The target is the heme/steroid binding protein from Arcicella, possibly a single domain of it.

Target sequence: MLKKYSKSQLSLRNGQDRDEIWVAYKGHIYDVTHSRLWRNGKHYEHWAGQDLTDELKDAPHTDKVFEKFVVVGELV

Starting minibinder sequence: SRLRRELLTVLTEEEVNQFIEELDEFSTEDVIRGARFYLRDFRQGVRRGNREDTRFYGIMLNYVLSVLEERRNQ

Predicted structure:
């Protein structure tokens, strides 16, 4: 059973308020803390600690990119 | 190549492959936008005196610009 996190709990995991860097995509929260592409909680115009489903759904291969990261829970 | 070797000084090989794959799939407009974001972060590194950020974003920016140069020649 995956742990459930609120939007507020997710927002703290942005590499600045807390050291964790988490991103939600299609209902799942992924731990991207150790990806340097997410350095300082940023990847291009995108900020960690947010649900990026709408921002990333049209980017090619996004589902496959997230498969390599650990799922830490579900966004509620 | 020399630019790939620079990327490997700040990214793992897997991260380099992801970065290059993303850029190869971007429209030229999106590559330009990516360069503007790395330039912003590079300038912030300089302004704050953060040498690691300055080096990281400088390397990333330089690679994105090389992609633009390659596309111009096609």
């Amino acid at each position: 059973m995956l742990k459930k996190y609120s939007k507020s709990q997710l927002s703290l995991r942005n590499g600045q308020d807390r050291d964790e860097i988490w991103v939600a995509y299609k209902g799942h929260i992924y731990d991207v803390t150790h990806s340097r592409l997410w350095r300082n909680g940023k990847h291009y115009e995108h900020w960690a600690g947010q649900d990026l489903t709408d921002e990333l759904k049209d980017a090619p291969h996004t589902d496959k990119v997230f498969e390599k990261f650990v799922v830490v829970g579900e966004l509620v | 190549s020399r630019l790939r070797r620079e990327l490997l000084t700040v990214l793992t090989e897997e991260e380099v492959n992801q970065f290059i794959e993303e850029l190869d799939e971007f429209s030229t407009e999106d590559v330009i936008r990516g360069a503007r974001f790395y330039l912003r972060d590079f300038r912030q590194g300089v302004r704050r005196g953060n040498r690691e950020d300055t080096r990281f974003y400088g390397i990333m920016l330089n690679y994105v610009l090389s992609v633009l140069e390659e596309r111009r020649n096609q």

Every structure and effect described here is computed, with outcomes drawn from comparing predicted interfaces rather than from experiment.

Problem: Binder F19, in helix 2, rests against the target's L37, while Y57, in helix 4, hydrogen-bonds to the target's N40 and R39 backbone. What follows from replacing F to A at position 19 and Y to F at position 57?

Solution: Predicted affinity decreases sharply, so the starting design remains the incumbent, the best so far. The variant cannot be placed reliably on the target. Losing a hydrophobic ring or a hydrogen-bonding hydroxyl could each be responsible.

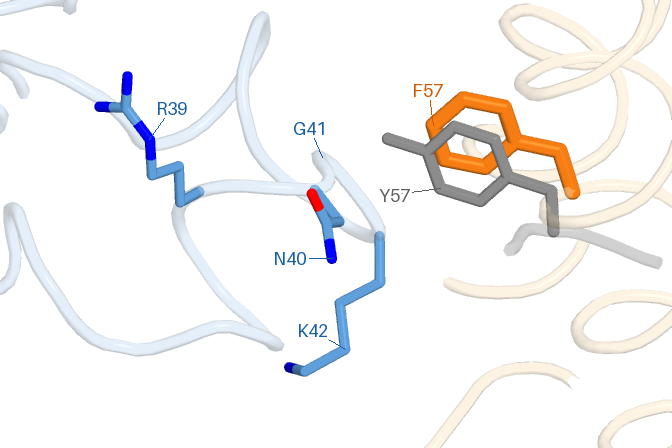
Y to F at position 57 near target R39, N40 and K42, with old side chains gray, new ones orange and target residues blue. Dashes in these pictures mark polar contacts in a single prediction; only those that persist from model to model count as bonds in the text.

Problem: In binder helix 2, E15 hydrogen-bonds to the target's R36 backbone and Q18 touches its L37. How does E to L at position 15 fare, together with Q to W at position 18?

Solution: Predicted affinity falls steeply, and no dependable binding arrangement emerges. Leucine's side chain cannot hydrogen-bond and tryptophan may be too bulky, but their effects cannot be separated.

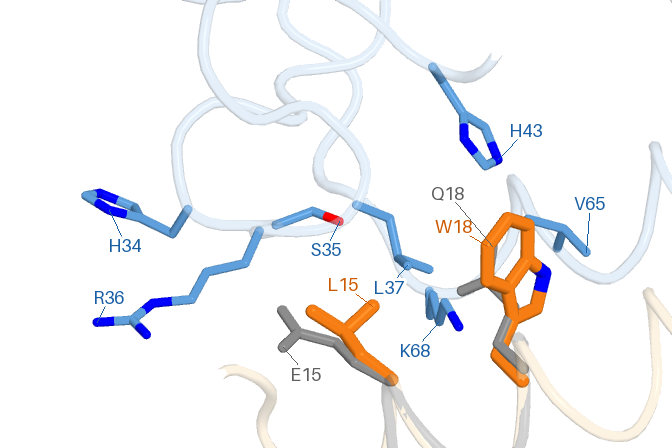
The replacements at positions 15 and 18, overlaid on the incumbent's pose near target R36 and L37.

Problem: Binder E25, in helix 2, hydrogen-bonds to the target's H61, and the loop residue F26 lies against its Y44. What do E to A at position 25 and F to M at position 26 do?

Solution: Predicted affinity increases, and this variant becomes the incumbent. A25 has no consistent partner and M26 only grazes Y44. The bond to H61 seems dispensable, though the contacts do not explain the gain.

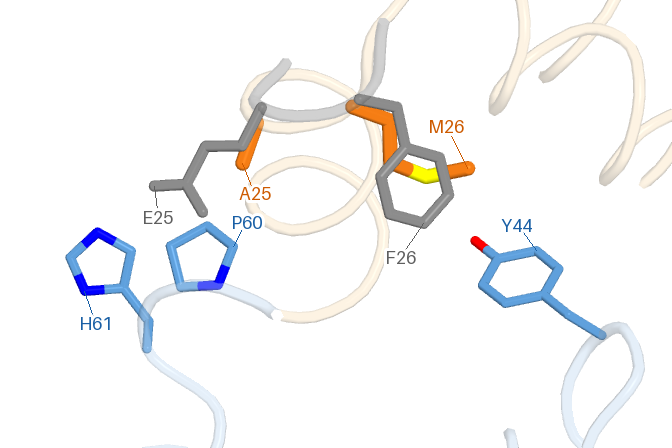
E to A at position 25 and F to M at position 26, with target Y44, P60 and H61.

Problem: Binder F56, in helix 4, leans on the target's R36 and R39. What is the effect of F to Y at position 56?

Solution: This step increases predicted affinity and is carried forward. Y56 stays against R39 and hydrogen-bonds to the R36 backbone, so its hydroxyl probably helps anchor this target loop. Elsewhere, binder F19 and E22 engage target Y44 and binder A25 reaches target P60, while binder Y57 stops packing against R39.

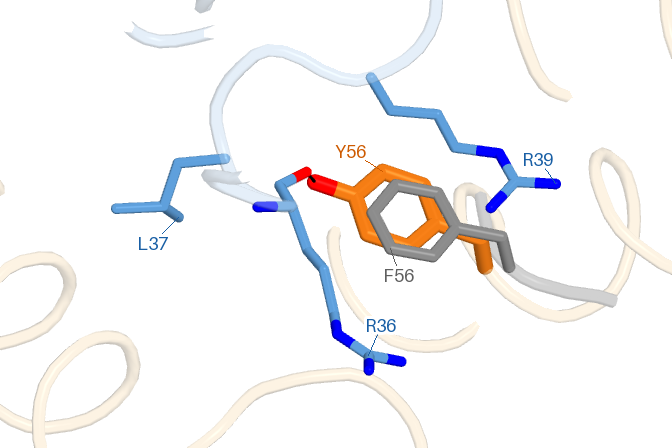
F to Y at position 56, with target R36, L37 and R39.

Problem: Binder D41, in helix 3, forms a salt bridge with the target's K42. What comes of D to S at position 41?

Solution: A large decrease in predicted affinity follows. S41 finds no stable partner, and binder E22, R33 and F37 lose links to target Y44 or E45, despite new contacts elsewhere. Short, neutral serine probably cannot replace a negative charge facing the lysine.

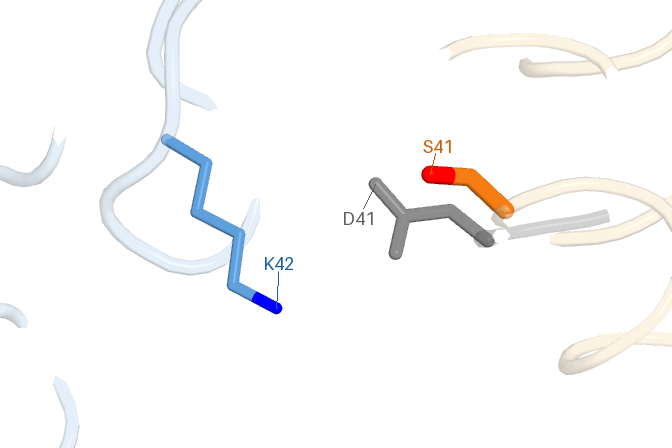
D to S at position 41, with target K42.

Problem: The binder's loop residue L11 nestles against target R36 and L37, and binder Y57 hydrogen-bonds to target N40. What happens with L to W at position 11 and Y to F at position 57?

Solution: Predicted affinity drops heavily, leaving the variant's placement uncertain. Tryptophan may crowd the target loop. Removing the Y57 hydroxyl has now accompanied two large losses, but neither step isolates it.

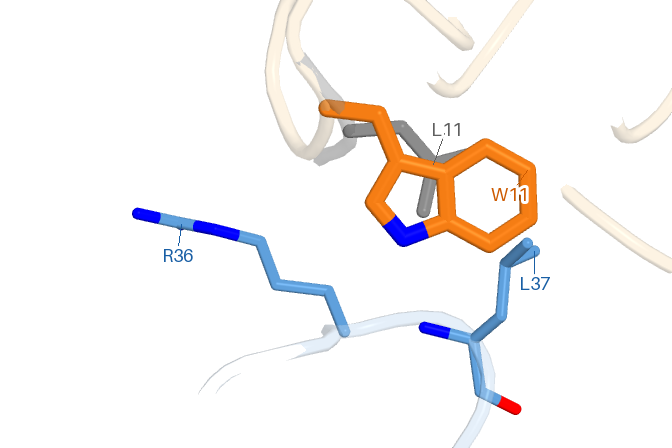
L to W at position 11, overlaid on the incumbent's pose near target R36 and L37.

Problem: Binder E15 sits along target S35, R36 and L37, hydrogen-bonding to the R36 backbone. How does E to K at position 15 compare?

Solution: Predicted affinity decreases greatly, and the complex is no longer modelled with confidence. Lysine cannot accept a hydrogen bond as glutamate does, and its positive charge is probably unwelcome beside R36.

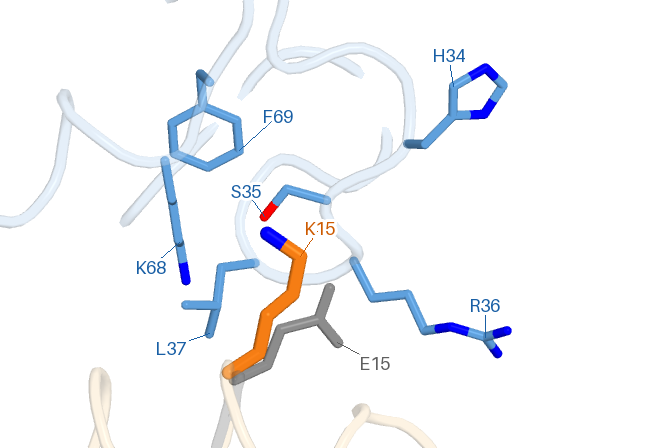
E to K at position 15, overlaid on the incumbent's pose near target S35, R36, L37 and K68.

Problem: Binder E52, in helix 4, began with a salt bridge to target R39 but now only brushes it. What does E to L at position 52 change?

Solution: Predicted affinity is essentially unchanged, and the incumbent stays. L52 is just as marginal a neighbor of R39, suggesting that charge matters little at this edge.

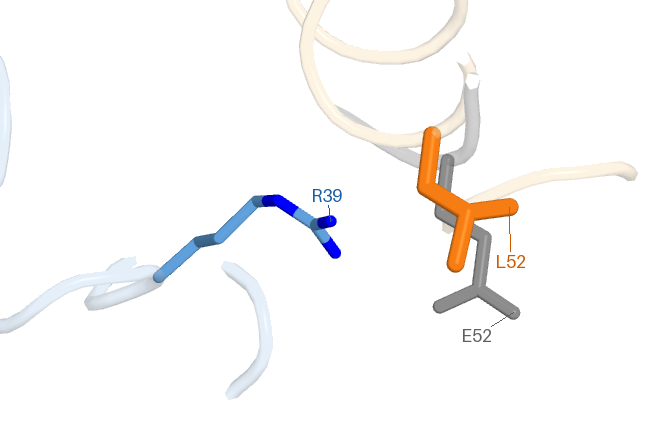
E to L at position 52, with target R39.

Problem: Binder L11 contacts target R36 and L37. What results from L to F at position 11?

Solution: The decrease in predicted affinity is large. F11 touches the same residues, while binder E15 gains a salt bridge to R36 and loses touch with L37. The rigid ring may fit less well than leucine, though the contacts hardly explain so great a loss.

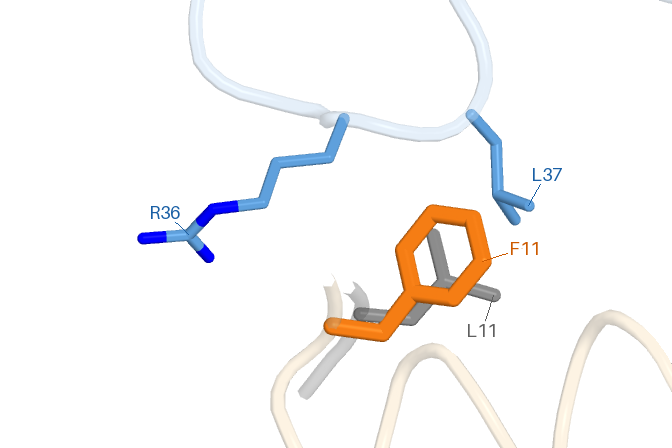
L to F at position 11, with target R36 and L37.

Problem: Binder E15 bonds to the target's R36 backbone, and M26 now lies against its Y44. What about E to I at position 15 with M to V at position 26?

Solution: Predicted affinity decreases steeply, with no trustworthy structure for the complex. Like leucine and lysine, isoleucine lacks the carboxylate that position 15 seems to need, although the shorter valine may contribute too.

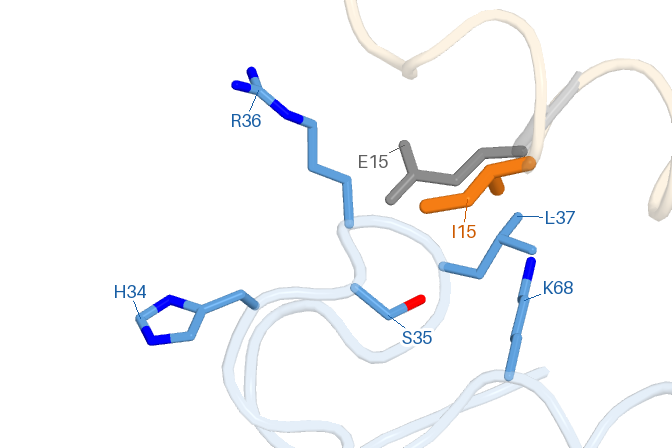
E to I at position 15, overlaid on the incumbent's pose near target S35, R36 and L37.

Problem: Binder Q18 touches target L37 and V65, and F19 touches target L37 and Y44. What is the result of Q to Y at position 18 and F to W at position 19?

Solution: Predicted affinity decreases. Y18 keeps the same partners and W19 touches L37 and hydrogen-bonds to Y44, but binder E15 slips off L37. The larger side chains together may overfill the space around that leucine.

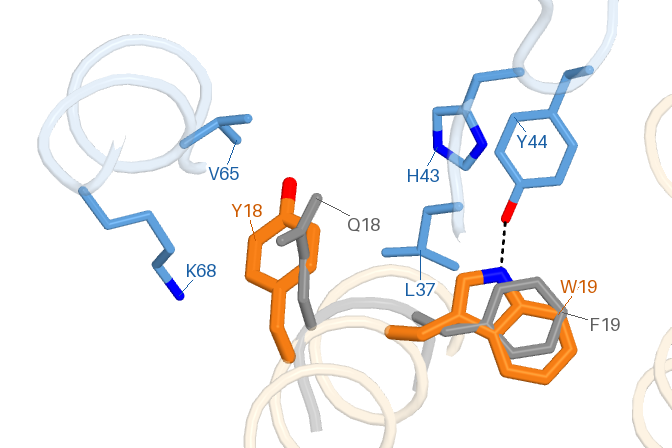
The replacements at positions 18 and 19, with target L37, Y44 and V65.

Problem: Binder L23, in helix 2, makes only glancing contact with target Y44. How does L to I at position 23 turn out?

Solution: Predicted affinity holds about level, so L23 is retained. I23 does settle against Y44, but the two similarly sized hydrophobic side chains seem to serve equally well.

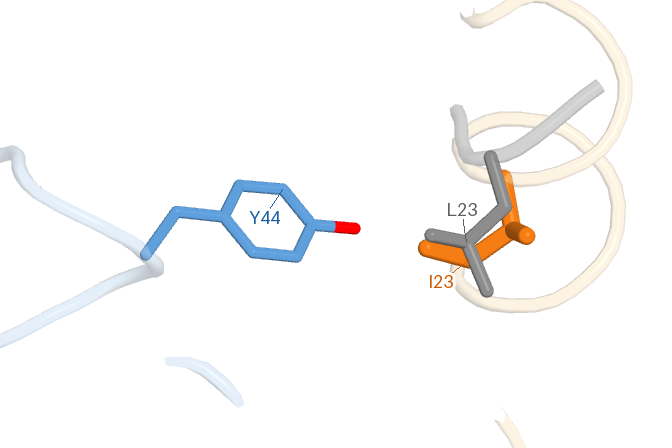
L to I at position 23, with target Y44.

Problem: Binder V10, in helix 1, lightly skims target R36. What follows from V to T at position 10?

Solution: The replacement decreases predicted affinity. T10 hydrogen-bonds to R36, including through the backbone, while binder E15 loses contact with target L37. The new bonds may not repay the cost of shielding polar groups from water.

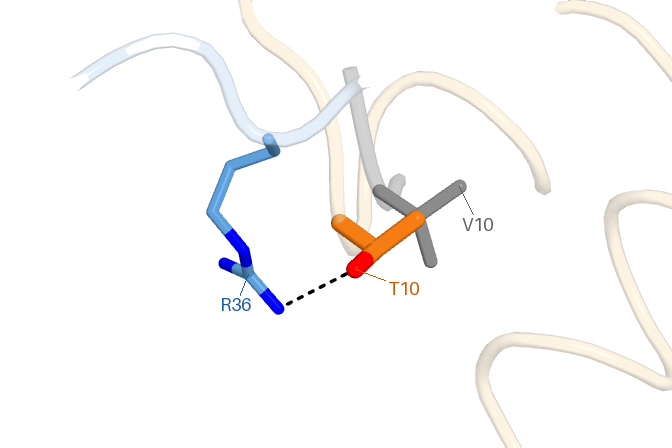
V to T at position 10, with target R36.

Problem: Binder D41 pairs with target K42. What does D to E at position 41 do?

Solution: There is no appreciable change in predicted affinity, and D41 stays. E41 keeps the salt bridge, although neighboring contacts shuffle and binder R33 loses its bridge to target E45. Set beside the serine result, this suggests that charge matters more than length here.

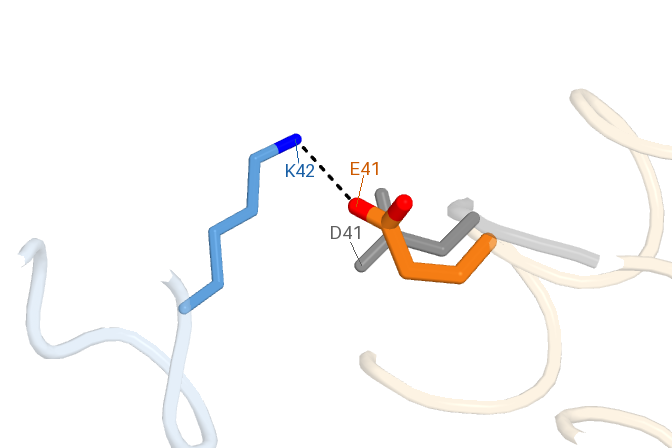
D to E at position 41, with target K42.

Problem: In binder helix 3, R33 forms a salt bridge with target E45, and F37 covers target Y44 and E45. What happens with R to E at position 33 and F to L at position 37?

Solution: Predicted affinity decreases by a wide margin. L37 of the binder keeps the ring's partners, but E33 has no lasting contact and binder E22 loses its bond to Y44. Repulsion between E33 and E45 is a plausible cause, though not an isolated one.

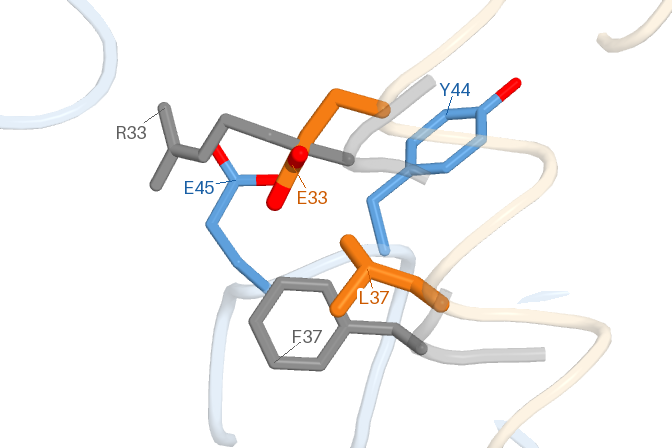
The replacements at positions 33 and 37, with target Y44 and E45.

Problem: Binder Q18 touches target L37 and V65, and Y56 hydrogen-bonds to the target's R36 backbone. How do Q to T at position 18 and Y to F at position 56 fare?

Solution: Together they decrease predicted affinity. T18 no longer reaches V65, F56 lacks the hydrogen bond, and binder F19 and E22 lose their links to target Y44. This fits the earlier benefit of tyrosine at position 56, though threonine may share the responsibility.

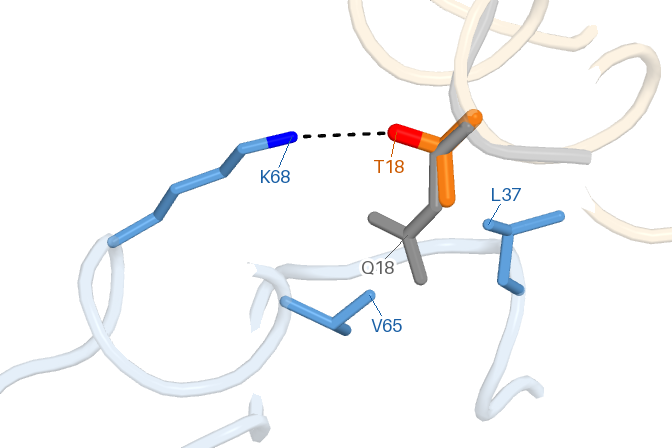
Q to T at position 18, with target L37, V65 and K68.

Problem: In binder helix 3, G34 scarcely meets target Y44, while F37 lies against target Y44 and E45. What comes of G to A at position 34 and F to A at position 37?

Solution: Predicted affinity increases greatly, making this the incumbent. A34 contacts Y44, A37 keeps both partners, and binder L23 and R33 now press against Y44 and E45, respectively. Alanine may steady the helix where glycine stood, and removing the ring may allow a closer approach, but the credit belongs to the pair.

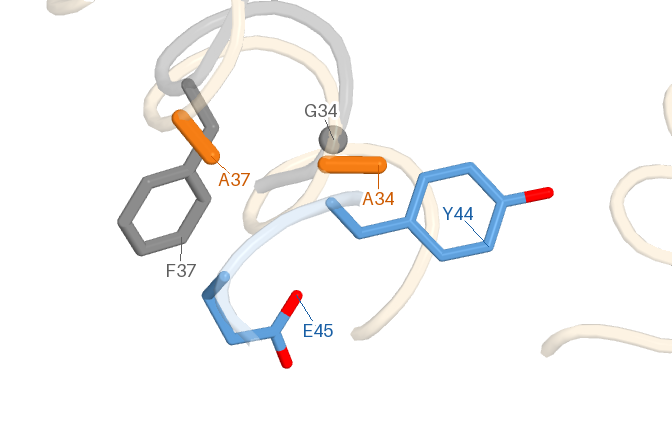
The alanine replacements at positions 34 and 37, with target Y44 and E45.

Problem: Binder A37 sits against target Y44 and E45. What is the effect of A to D at position 37?

Solution: Predicted affinity decreases. D37 gains a salt bridge to target K42 and a hydrogen bond to the E45 backbone, but its charge lies close to that of E45, and binder L23 parts from Y44. Repulsion probably outweighs the new bonds.

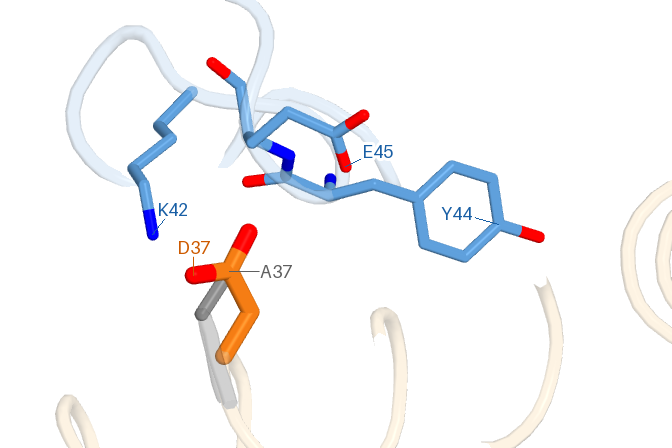
A to D at position 37, with target K42, Y44 and E45.

The best design overall carries A25, M26, A34, A37 and Y56, and has a confidently modelled interface with far higher predicted affinity than the start.

Final sequence: SRLRRELLTVLTEEEVNQFIEELDAMSTEDVIRAARAYLRDFRQGVRRGNREDTRYYGIMLNYVLSVLEERRNQ

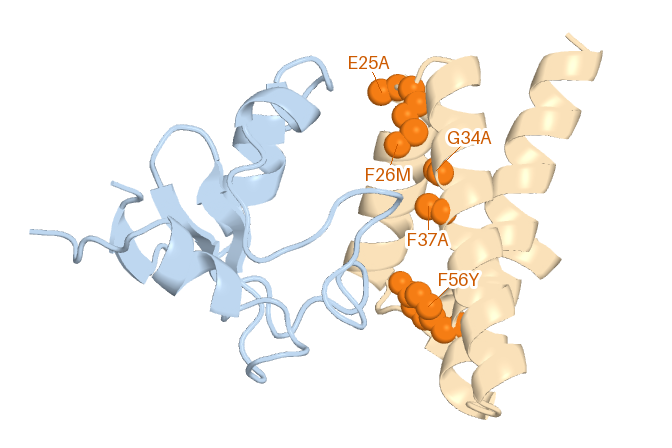
The final complex, with the target pale blue, the binder pale orange and the replaced side chains as orange spheres.

The predictions favor a binder that grips the target's loop from R36 to E45. Around target R36 and L37, they favor leucine at binder position 11, glutamate at 15 and a backbone-bonding tyrosine at 56, with Q18 and F19 retained. Binder D53 and Y57 supply polar partners for target R39 and N40, though neither is tested alone. Target K42 calls for an acidic side chain at binder position 41.

Target Y44 is best surrounded by binder F19, L23, M26 and Y38, with a hydrogen bond from E22 and small alanines at 34 and 37. Binder positions 23 and 52 tolerate the replacements tried.

The predictions disfavor aromatic bulk at binder position 11, larger rings at 18 and 19 together, threonine at 10, loss of the carboxylate at 15 or 41, and negative charge near target E45. Close fit and compatible charge appear to count for more than simply adding hydrogen bonds.